Engineer: The target is an ASCH domain-containing protein from Thermoplasmata.

Target sequence: MRERSVPVNFTVESLEKPLGERRVKATIRSRGYIRKHGLKPGEKIEVKYRRKRVGFAVIIKVRRMSYDDLYNPEVFQKAGFTSADELIKVVKGFFSWQWRRIKAGKQKMYFIEFRWI

Starting nanobody: QVQLVESGGGSVQPGGSLRLSCVVSGYTVSTLSWGWFRQVPGKGLEWVSGINPYDDDAYYADSVKGRFTISQDNAKNTVYLQMNSLKPEDTAMYYCAATAFSLVRLKLTYYWGKGTQVTVSS

Predicted structure:
């Protein structure tokens, strides 16, 4: 049987180099995305940058996260960014209509950690 | 540049249904975050629903959950708001809105339609 992998696509320009260097170790997604794609620990993912394959990884952890977690260096560095401000701009950009609820703690995001293979 | 044109508004009795459409030009629908807003005269703009194309999730204000459904059709560059079980308090001018997120500058730009009127009354 052929092994299956879930494609996970990255698009922010500043992530191209960190992705190529395998320095990106996590991504932030919604609950709906996780459910739709069956993302859980042990699942193999195909990591893409703007729909071009970068490589493969395995999800090692999926956890709920809050607005305040965006300021945690471990969070923004694993996501491939150099500051909380940079990560916040990206999350706000992708979650623009949900942003008020996220800041108010009424909606959670999910931190998906992965290991390159 | 980006233009948004709403249609499908009108008058309907309580309990009725309407489907709003928003045709977009100047952008591919799948690359924008879409939202519907509404405004009752004398009140502020209220967020109703949104789609995030990167996570493929739909979101709703508590006041419309279970009654409204947002969707998109990339082939037609169109975003929809299906409104069921309409109530008099849903009477408002409905606006389609989009955000374009710059993947380089990390900046949001907002685009707004001109609105379409929805009136729910006996």

Analyst: Every structure and outcome here is a prediction from a modeled complex, and none is measured.

Engineer: Numbering each chain sequentially, the first round is p.Tyr110Leu, where the binder's CDR3 tyrosine rests against target Trp97. What happens?

Analyst: It scores below the starting design, which remains the template. Leucine only grazes Trp97, probably because it lacks the reach and broad face of the aromatic ring.

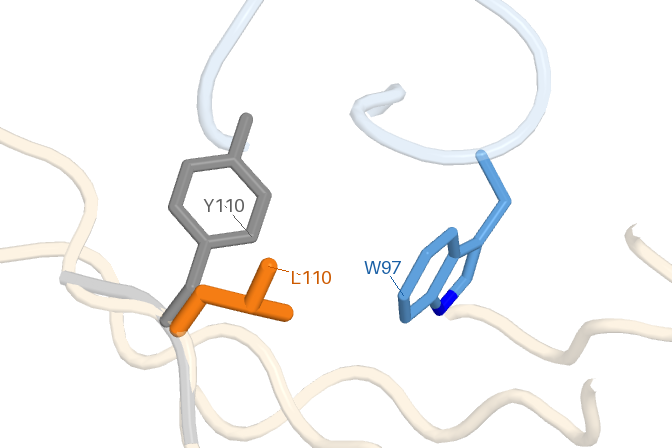
Binder p.Tyr110Leu beside target Trp97, with the old side chain gray, the new one orange and target residues blue. The close-ups each come from a single predicted structure, whose polar contacts are dashed; the discussion ignores those that don't recur across predictions.

Engineer: Next is p.Ala98Ile + p.Leu103Met. Binder Ala98 grazes target Trp97, while Leu103 touches target Thr11, Val12 and Phe94 and pairs backbones with Glu13.

Analyst: That is a large predicted loss. The binder cannot be placed reliably, so the new contacts are unknown and neither substitution can be singled out.

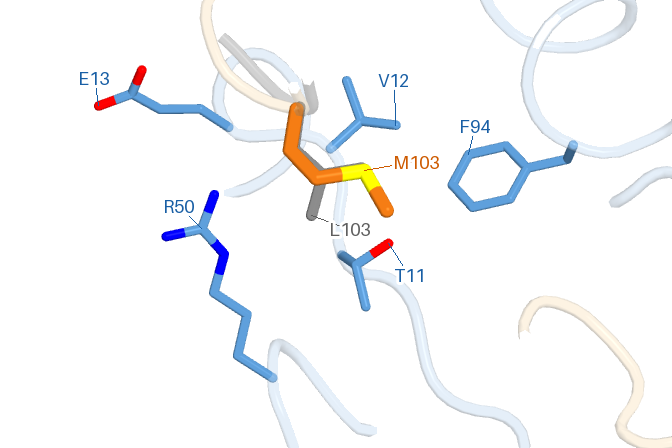
Binder p.Leu103Met near target Thr11, Val12, Glu13 and Phe94.

Engineer: What about p.Asp55Ala + p.Ala98Pro + p.Phe101Val + p.Tyr110Arg? Asp55 meets target Ser30 and Tyr33, Phe101 covers target Lys89, Val90, Gly93 and Phe94, and the other two border target Trp97.

Analyst: It ranks far lower, with no dependable binding geometry. Removing two aromatic rings and restricting the backbone with proline could each contribute.

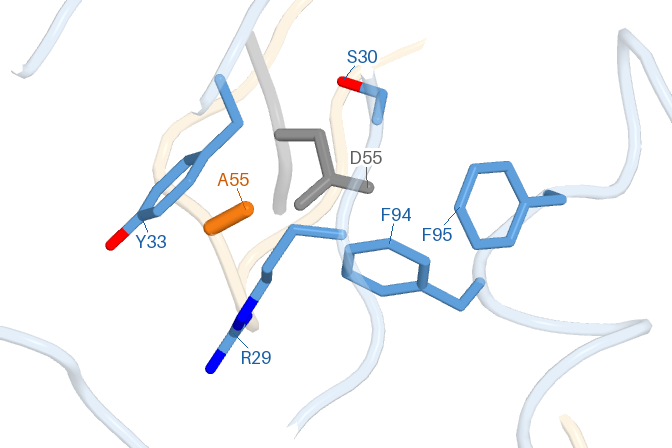
Binder p.Asp55Ala near target Ser30 and Tyr33.

Engineer: And p.Ser33Asp, in CDR1? The serine makes a backbone hydrogen bond to target Trp97.

Analyst: This scores above the starting design and becomes the template. Aspartate keeps that bond, lies against Trp97 and hydrogen-bonds to both the side chain and backbone of target Ser96. Its carboxylate offers two accepting oxygens, which probably suit that polar spot. Elsewhere, binder Asn52 gains a bond to target Gln98, while binder Trp34, Asp57 and Tyr59 each lose a hydrogen bond.

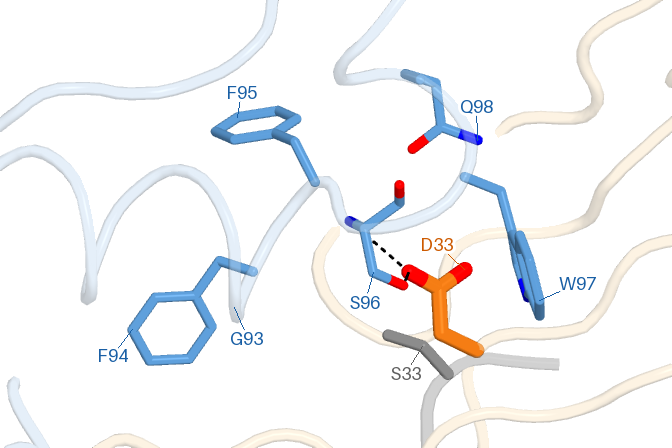
Binder p.Ser33Asp beside target Ser96, Trp97 and Gln98.

Engineer: How does p.Ala98Asp + p.Val104Leu fare? Ala98 hardly reaches target Trp97, and Val104 leans on target Glu13.

Analyst: It falls far below the template, and its placement is uncertain. Position 98 may tolerate little besides alanine, though it has changed only alongside other positions.

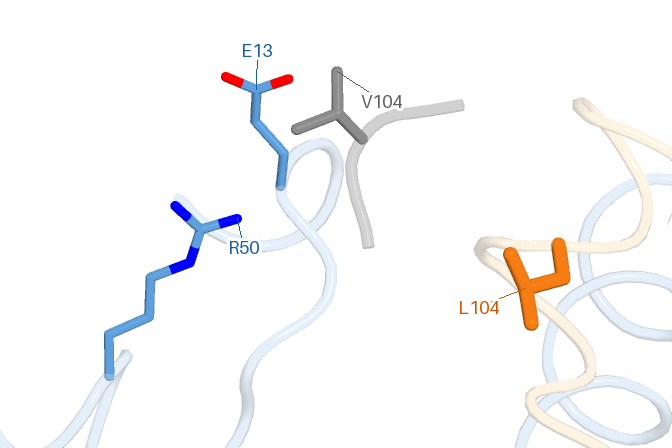
Binder p.Val104Leu, overlaid on the template's pose, near target Glu13 and Arg50.

Engineer: Then comes p.Asp55Leu + p.Val104Arg. In this template, Asp55 in CDR2 hydrogen-bonds to target Ser30 and touches Tyr33, and Val104 still meets target Glu13.

Analyst: The pair brings a predicted gain, and both enter the template. Leu55 contacts target Ser30 and Phe95 while its backbone bonds to Ser30 and Tyr33. Binder Asp56 gains contacts with target Tyr33, Lys36 and His37, although binder Asp33 loses its bond to the target's Ser96 backbone. Leucine plausibly suits the nonpolar Phe95. Arg104 touches target Glu13 with a complementary charge but no salt bridge, and its share of the gain is unclear.

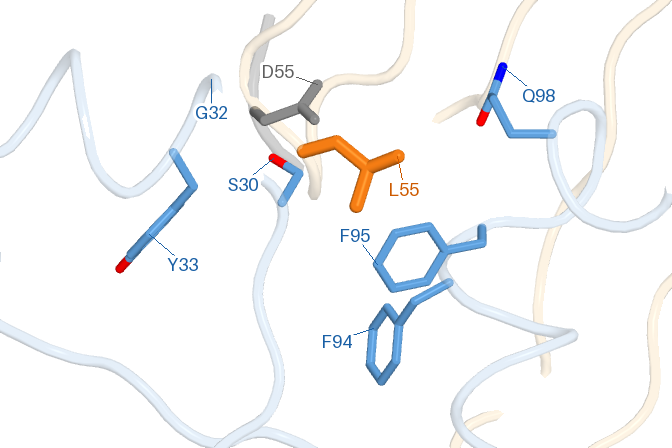
Binder p.Asp55Leu among target Ser30, Tyr33 and Phe95.

Engineer: What of p.Leu55Asp + p.Thr99Val? Leu55 has those same contacts, and Thr99 hydrogen-bonds to target Ser96 and touches Trp97.

Analyst: It is expected to be a much weaker binder. Asp55 bonds to target Ser30 but gives up Phe95, and binder Asp56 loses target Tyr33 and His37. Val99 keeps target Trp97 but has no hydroxyl for Ser96. This round alone cannot divide the blame.

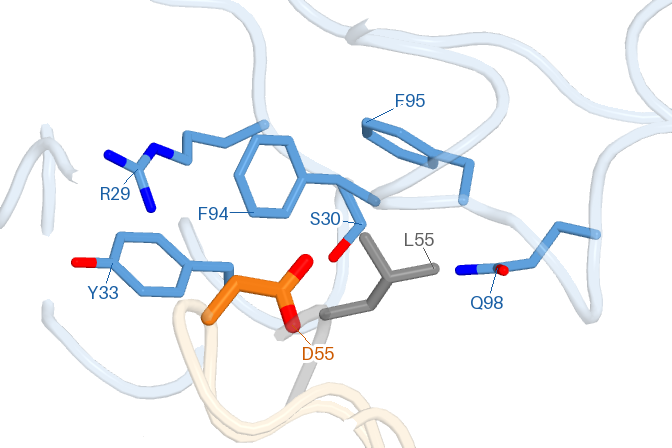
Binder p.Leu55Asp near target Ser30, Tyr33 and Phe95.

Engineer: Consider p.Phe101Leu. This CDR3 ring currently lies over target Val90, Gly93 and Phe94.

Analyst: The variant ranks lower than the template. Leucine retains Gly93 and Phe94 but loses Val90, and contacts gained elsewhere do not compensate. Glycine leaves an open patch on the target helix, which a broad ring probably covers better.

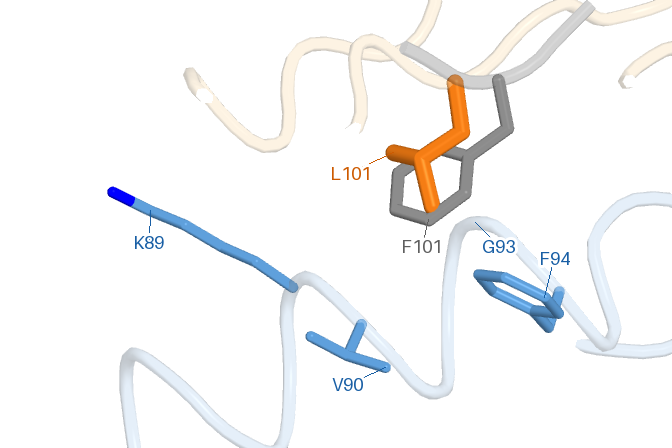
Binder p.Phe101Leu against target Val90, Gly93 and Phe94.

Engineer: Next is p.Asp33Phe + p.Leu55Val + p.Ala97Ser + p.Thr99Met. Binder Asp33 and Thr99 bond to target Ser96 and, like binder Ala97, touch target Trp97. Leu55 meets target Ser30, Tyr33 and Phe95.

Analyst: The predicted loss is large, and no trustworthy complex emerges. Bulky replacements at 33 and 99 may crowd target Ser96 and Trp97, but there are no contacts to confirm it.

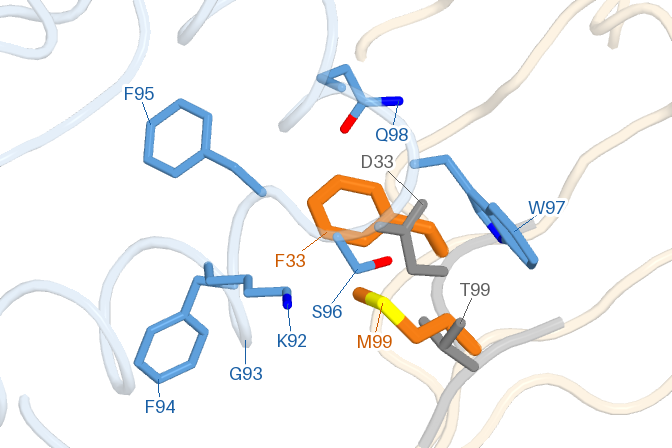
Binder p.Asp33Phe + p.Thr99Met, overlaid on the template's pose, near target Ser96 and Trp97.

Engineer: And p.Tyr54His + p.Tyr59Phe + p.Thr99Val + p.Leu108Ile? Tyr54 touches target Phe94, Tyr59 target Gln98 and Gln107, Thr99 target Ser96 and Trp97, and Leu108 target Lys92, Gly93 and Ser96.

Analyst: This ranks higher, so all four join the template. His54 keeps target Phe94 and adds packing and a backbone hydrogen bond with Arg29. Phe59 retains target Gln98, Val99 sits against target Ser96 and Trp97, and Ile108 keeps target Lys92 and Gly93. Target Trp97 gains binder Trp34 and Trp47 as partners, while losing binder Tyr110, Trp112 and a backbone bond from Asp33. Binder Asn52 now bonds to target Ser96.

The Arg29 contact or this repacking may help, but no substitution is isolated. The hydroxyl at binder position 99 appears dispensable here.

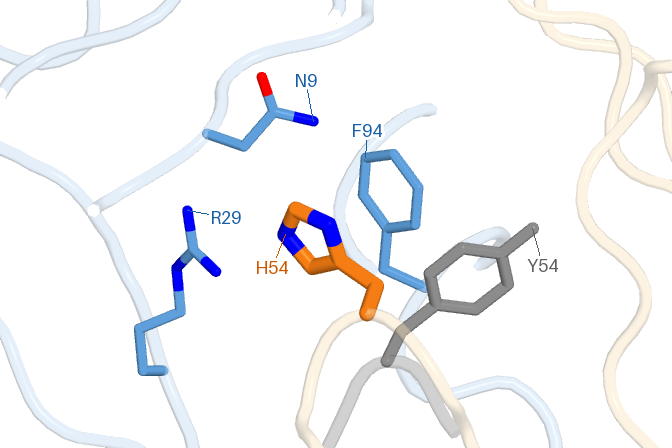
Binder p.Tyr54His near target Asn9, Arg29 and Phe94.

Engineer: What about p.His54Trp + p.Leu55Tyr + p.Arg104Lys + p.Leu106Ile? His54 meets target Arg29 and Phe94, Leu55 now target Arg29 and Phe95, Arg104 target Glu13, and Leu106 target Lys89 and Val90.

Analyst: It scores far below the template and has no reliable placement. Two enlarged neighbors might overfill the space by target Arg29, although the CDR3 substitutions could also matter.

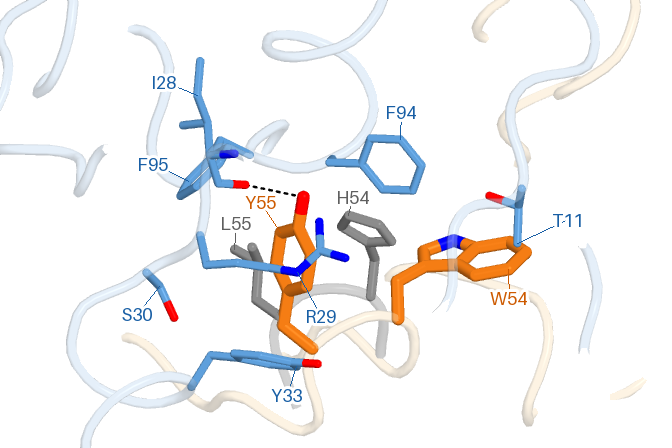
Binder p.His54Trp + p.Leu55Tyr near target Arg29, Phe94 and Phe95.

Engineer: How about p.Trp34Met + p.Phe101Leu? The Trp34 backbone bonds to target Trp97, and Phe101 spans target Lys89, Val90, Gly93 and Phe94.

Analyst: A much weaker binder is expected. Met34 only brushes target Trp97, binder Trp47 loses that contact, and Leu101 misses target Lys89 and Val90. Leucine at 101 cost less on its own, which suggests methionine adds harm, though the template has changed since then.

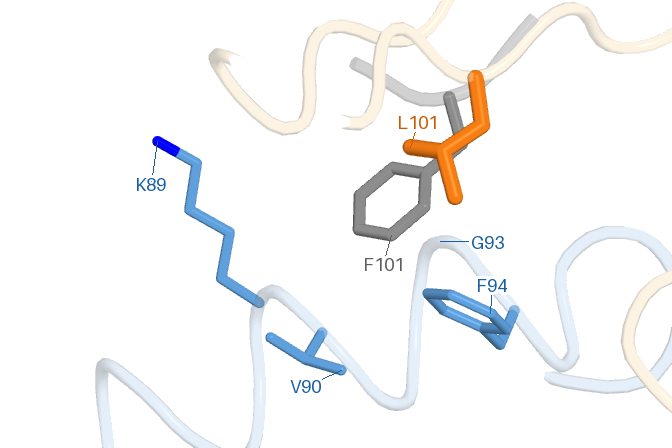
Binder p.Phe101Leu beside target Lys89, Val90, Gly93 and Phe94.

Engineer: Then p.Gly35Ser, where the CDR1 glycine scarcely contacts target Trp97?

Analyst: That produces a large predicted loss. Serine presses against Trp97, which regains contacts with binder Asp33 and Tyr110 but loses binder Trp34 and Trp47. The bond from binder Asn52 to target Ser96 also goes. Glycine probably leaves room for the target's ring, so even a small side chain can unsettle it.

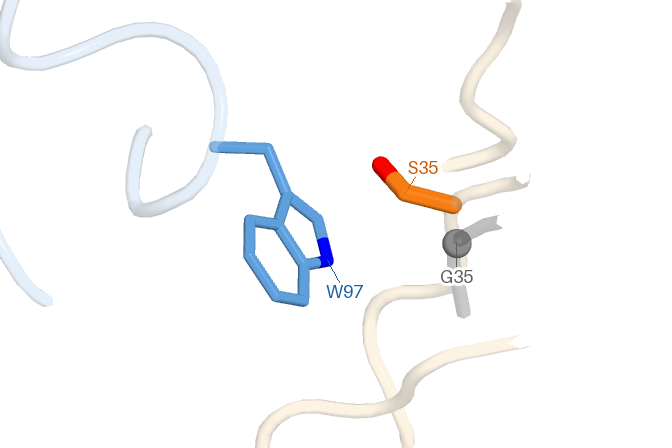
Binder p.Gly35Ser beside target Trp97.

Engineer: Next is p.Asp57Gly + p.Val99Leu + p.Phe101Gly + p.Leu106Ile. Asp57 bonds to target Ser30 and Gly32, Val99 touches target Ser96 and Trp97, and Phe101 and Leu106 share the target helix around Lys89 and Val90.

Analyst: It ranks far lower, and the binding geometry is unresolved. Removing the Phe101 ring is a plausible cause, given the leucine result, but the other substitutions may contribute.

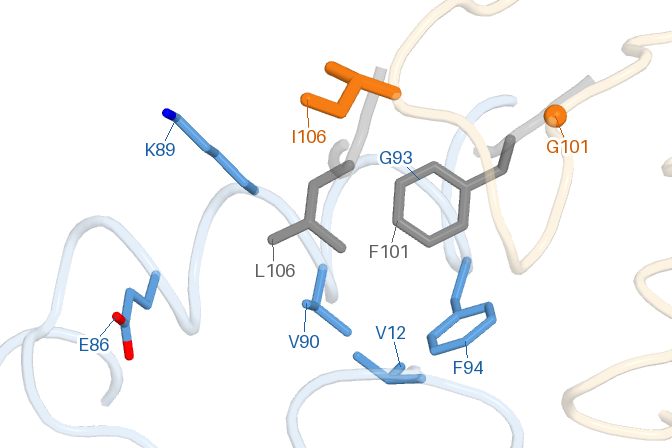
Binder p.Phe101Gly + p.Leu106Ile near target Lys89, Val90, Gly93 and Phe94.

Engineer: And p.Gly35Lys + p.Asn52Asp + p.Phe101Ile + p.Leu103Ile? Gly35 borders target Trp97, Asn52 bonds to target Phe94 and Ser96, Phe101 covers the same helix, and Leu103 meets target Thr11 through Glu13 and Phe94.

Analyst: This scores well below the template, a large loss with no credible arrangement of the chains. If serine crowds position 35, lysine probably does too, though its effect is not separated from the rest.

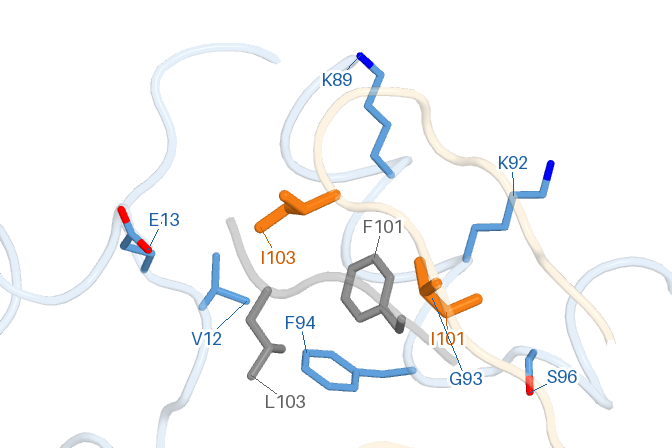
Binder p.Phe101Ile + p.Leu103Ile, overlaid on the template's pose, near target Val12, Glu13, Gly93 and Phe94.

Engineer: What does p.Leu55Asp do alone? The leucine lies against target Arg29 and Phe95.

Analyst: The predicted loss is large. Aspartate touches target Ser30 and Tyr33 instead. Binder Asp56 loses target Tyr33 and His37, and binder Asn52 loses its bond to target Ser96. Leucine probably provides nonpolar packing and helps position the loop, whereas aspartate adds a charge beside binder Asp56 and Asp57. This also points to position 55 in the earlier loss with p.Leu55Asp + p.Thr99Val.

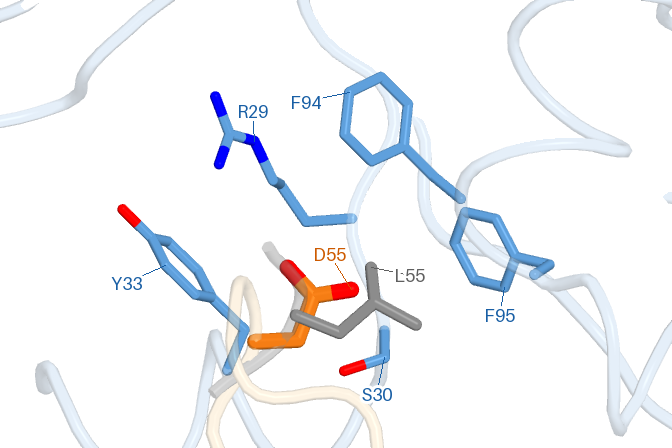
Binder p.Leu55Asp among target Arg29, Ser30, Tyr33 and Phe95.

Engineer: Which design ranks highest overall?

Analyst: The template carrying p.Ser33Asp + p.Tyr54His + p.Asp55Leu + p.Tyr59Phe + p.Thr99Val + p.Val104Arg + p.Leu108Ile. It scores far above the start, and its interface is predicted with confidence.

Final sequence: QVQLVESGGGSVQPGGSLRLSCVVSGYTVSTLDWGWFRQVPGKGLEWVSGINPHLDDAFYADSVKGRFTISQDNAKNTVYLQMNSLKPEDTAMYYCAAVAFSLRRLKITYYWGKGTQVTVSS

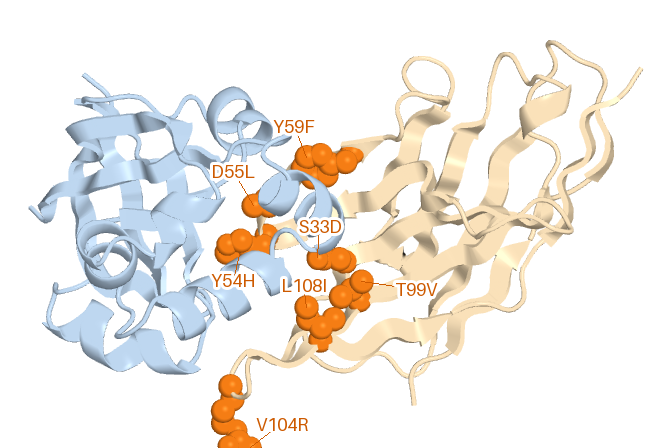
The final complex, with the target pale blue, the binder pale orange and side chains that differ from the start as orange spheres.

Engineer: So what does this target want from a binder?

Analyst: The predictions favor a pocket for target Trp97, lined by binder Phe37, Trp47 and Val99 and the Trp34 backbone, with Gly35 leaving room. Beside it, they favor hydrogen-bond partners for target Ser96, supplied by binder Asp33 and Asn52.

The target helix from Lys89 to Phe94 takes a nonpolar cover, with an aromatic ring at binder position 101 supported by Leu106 and Ile108. Binder Leu103 and Arg104 extend the interface to target Glu13. In CDR2, the favored design puts leucine at 55 against target Phe95 and His54 against target Arg29, leaving Asp56 to pair with target Lys36 and His37, and Asp57 with target Ser30 and Gly32.

Single substitutions support binder Asp33, Gly35, Leu55 and Phe101, as well as Tyr110 in the starting design. The other preferences rest on contacts or combined changes. The predictions argue against adding a side chain at 35, putting aspartate at 55 or shrinking the ring at 101 and, more tentatively, against replacing Trp34 or Ala98.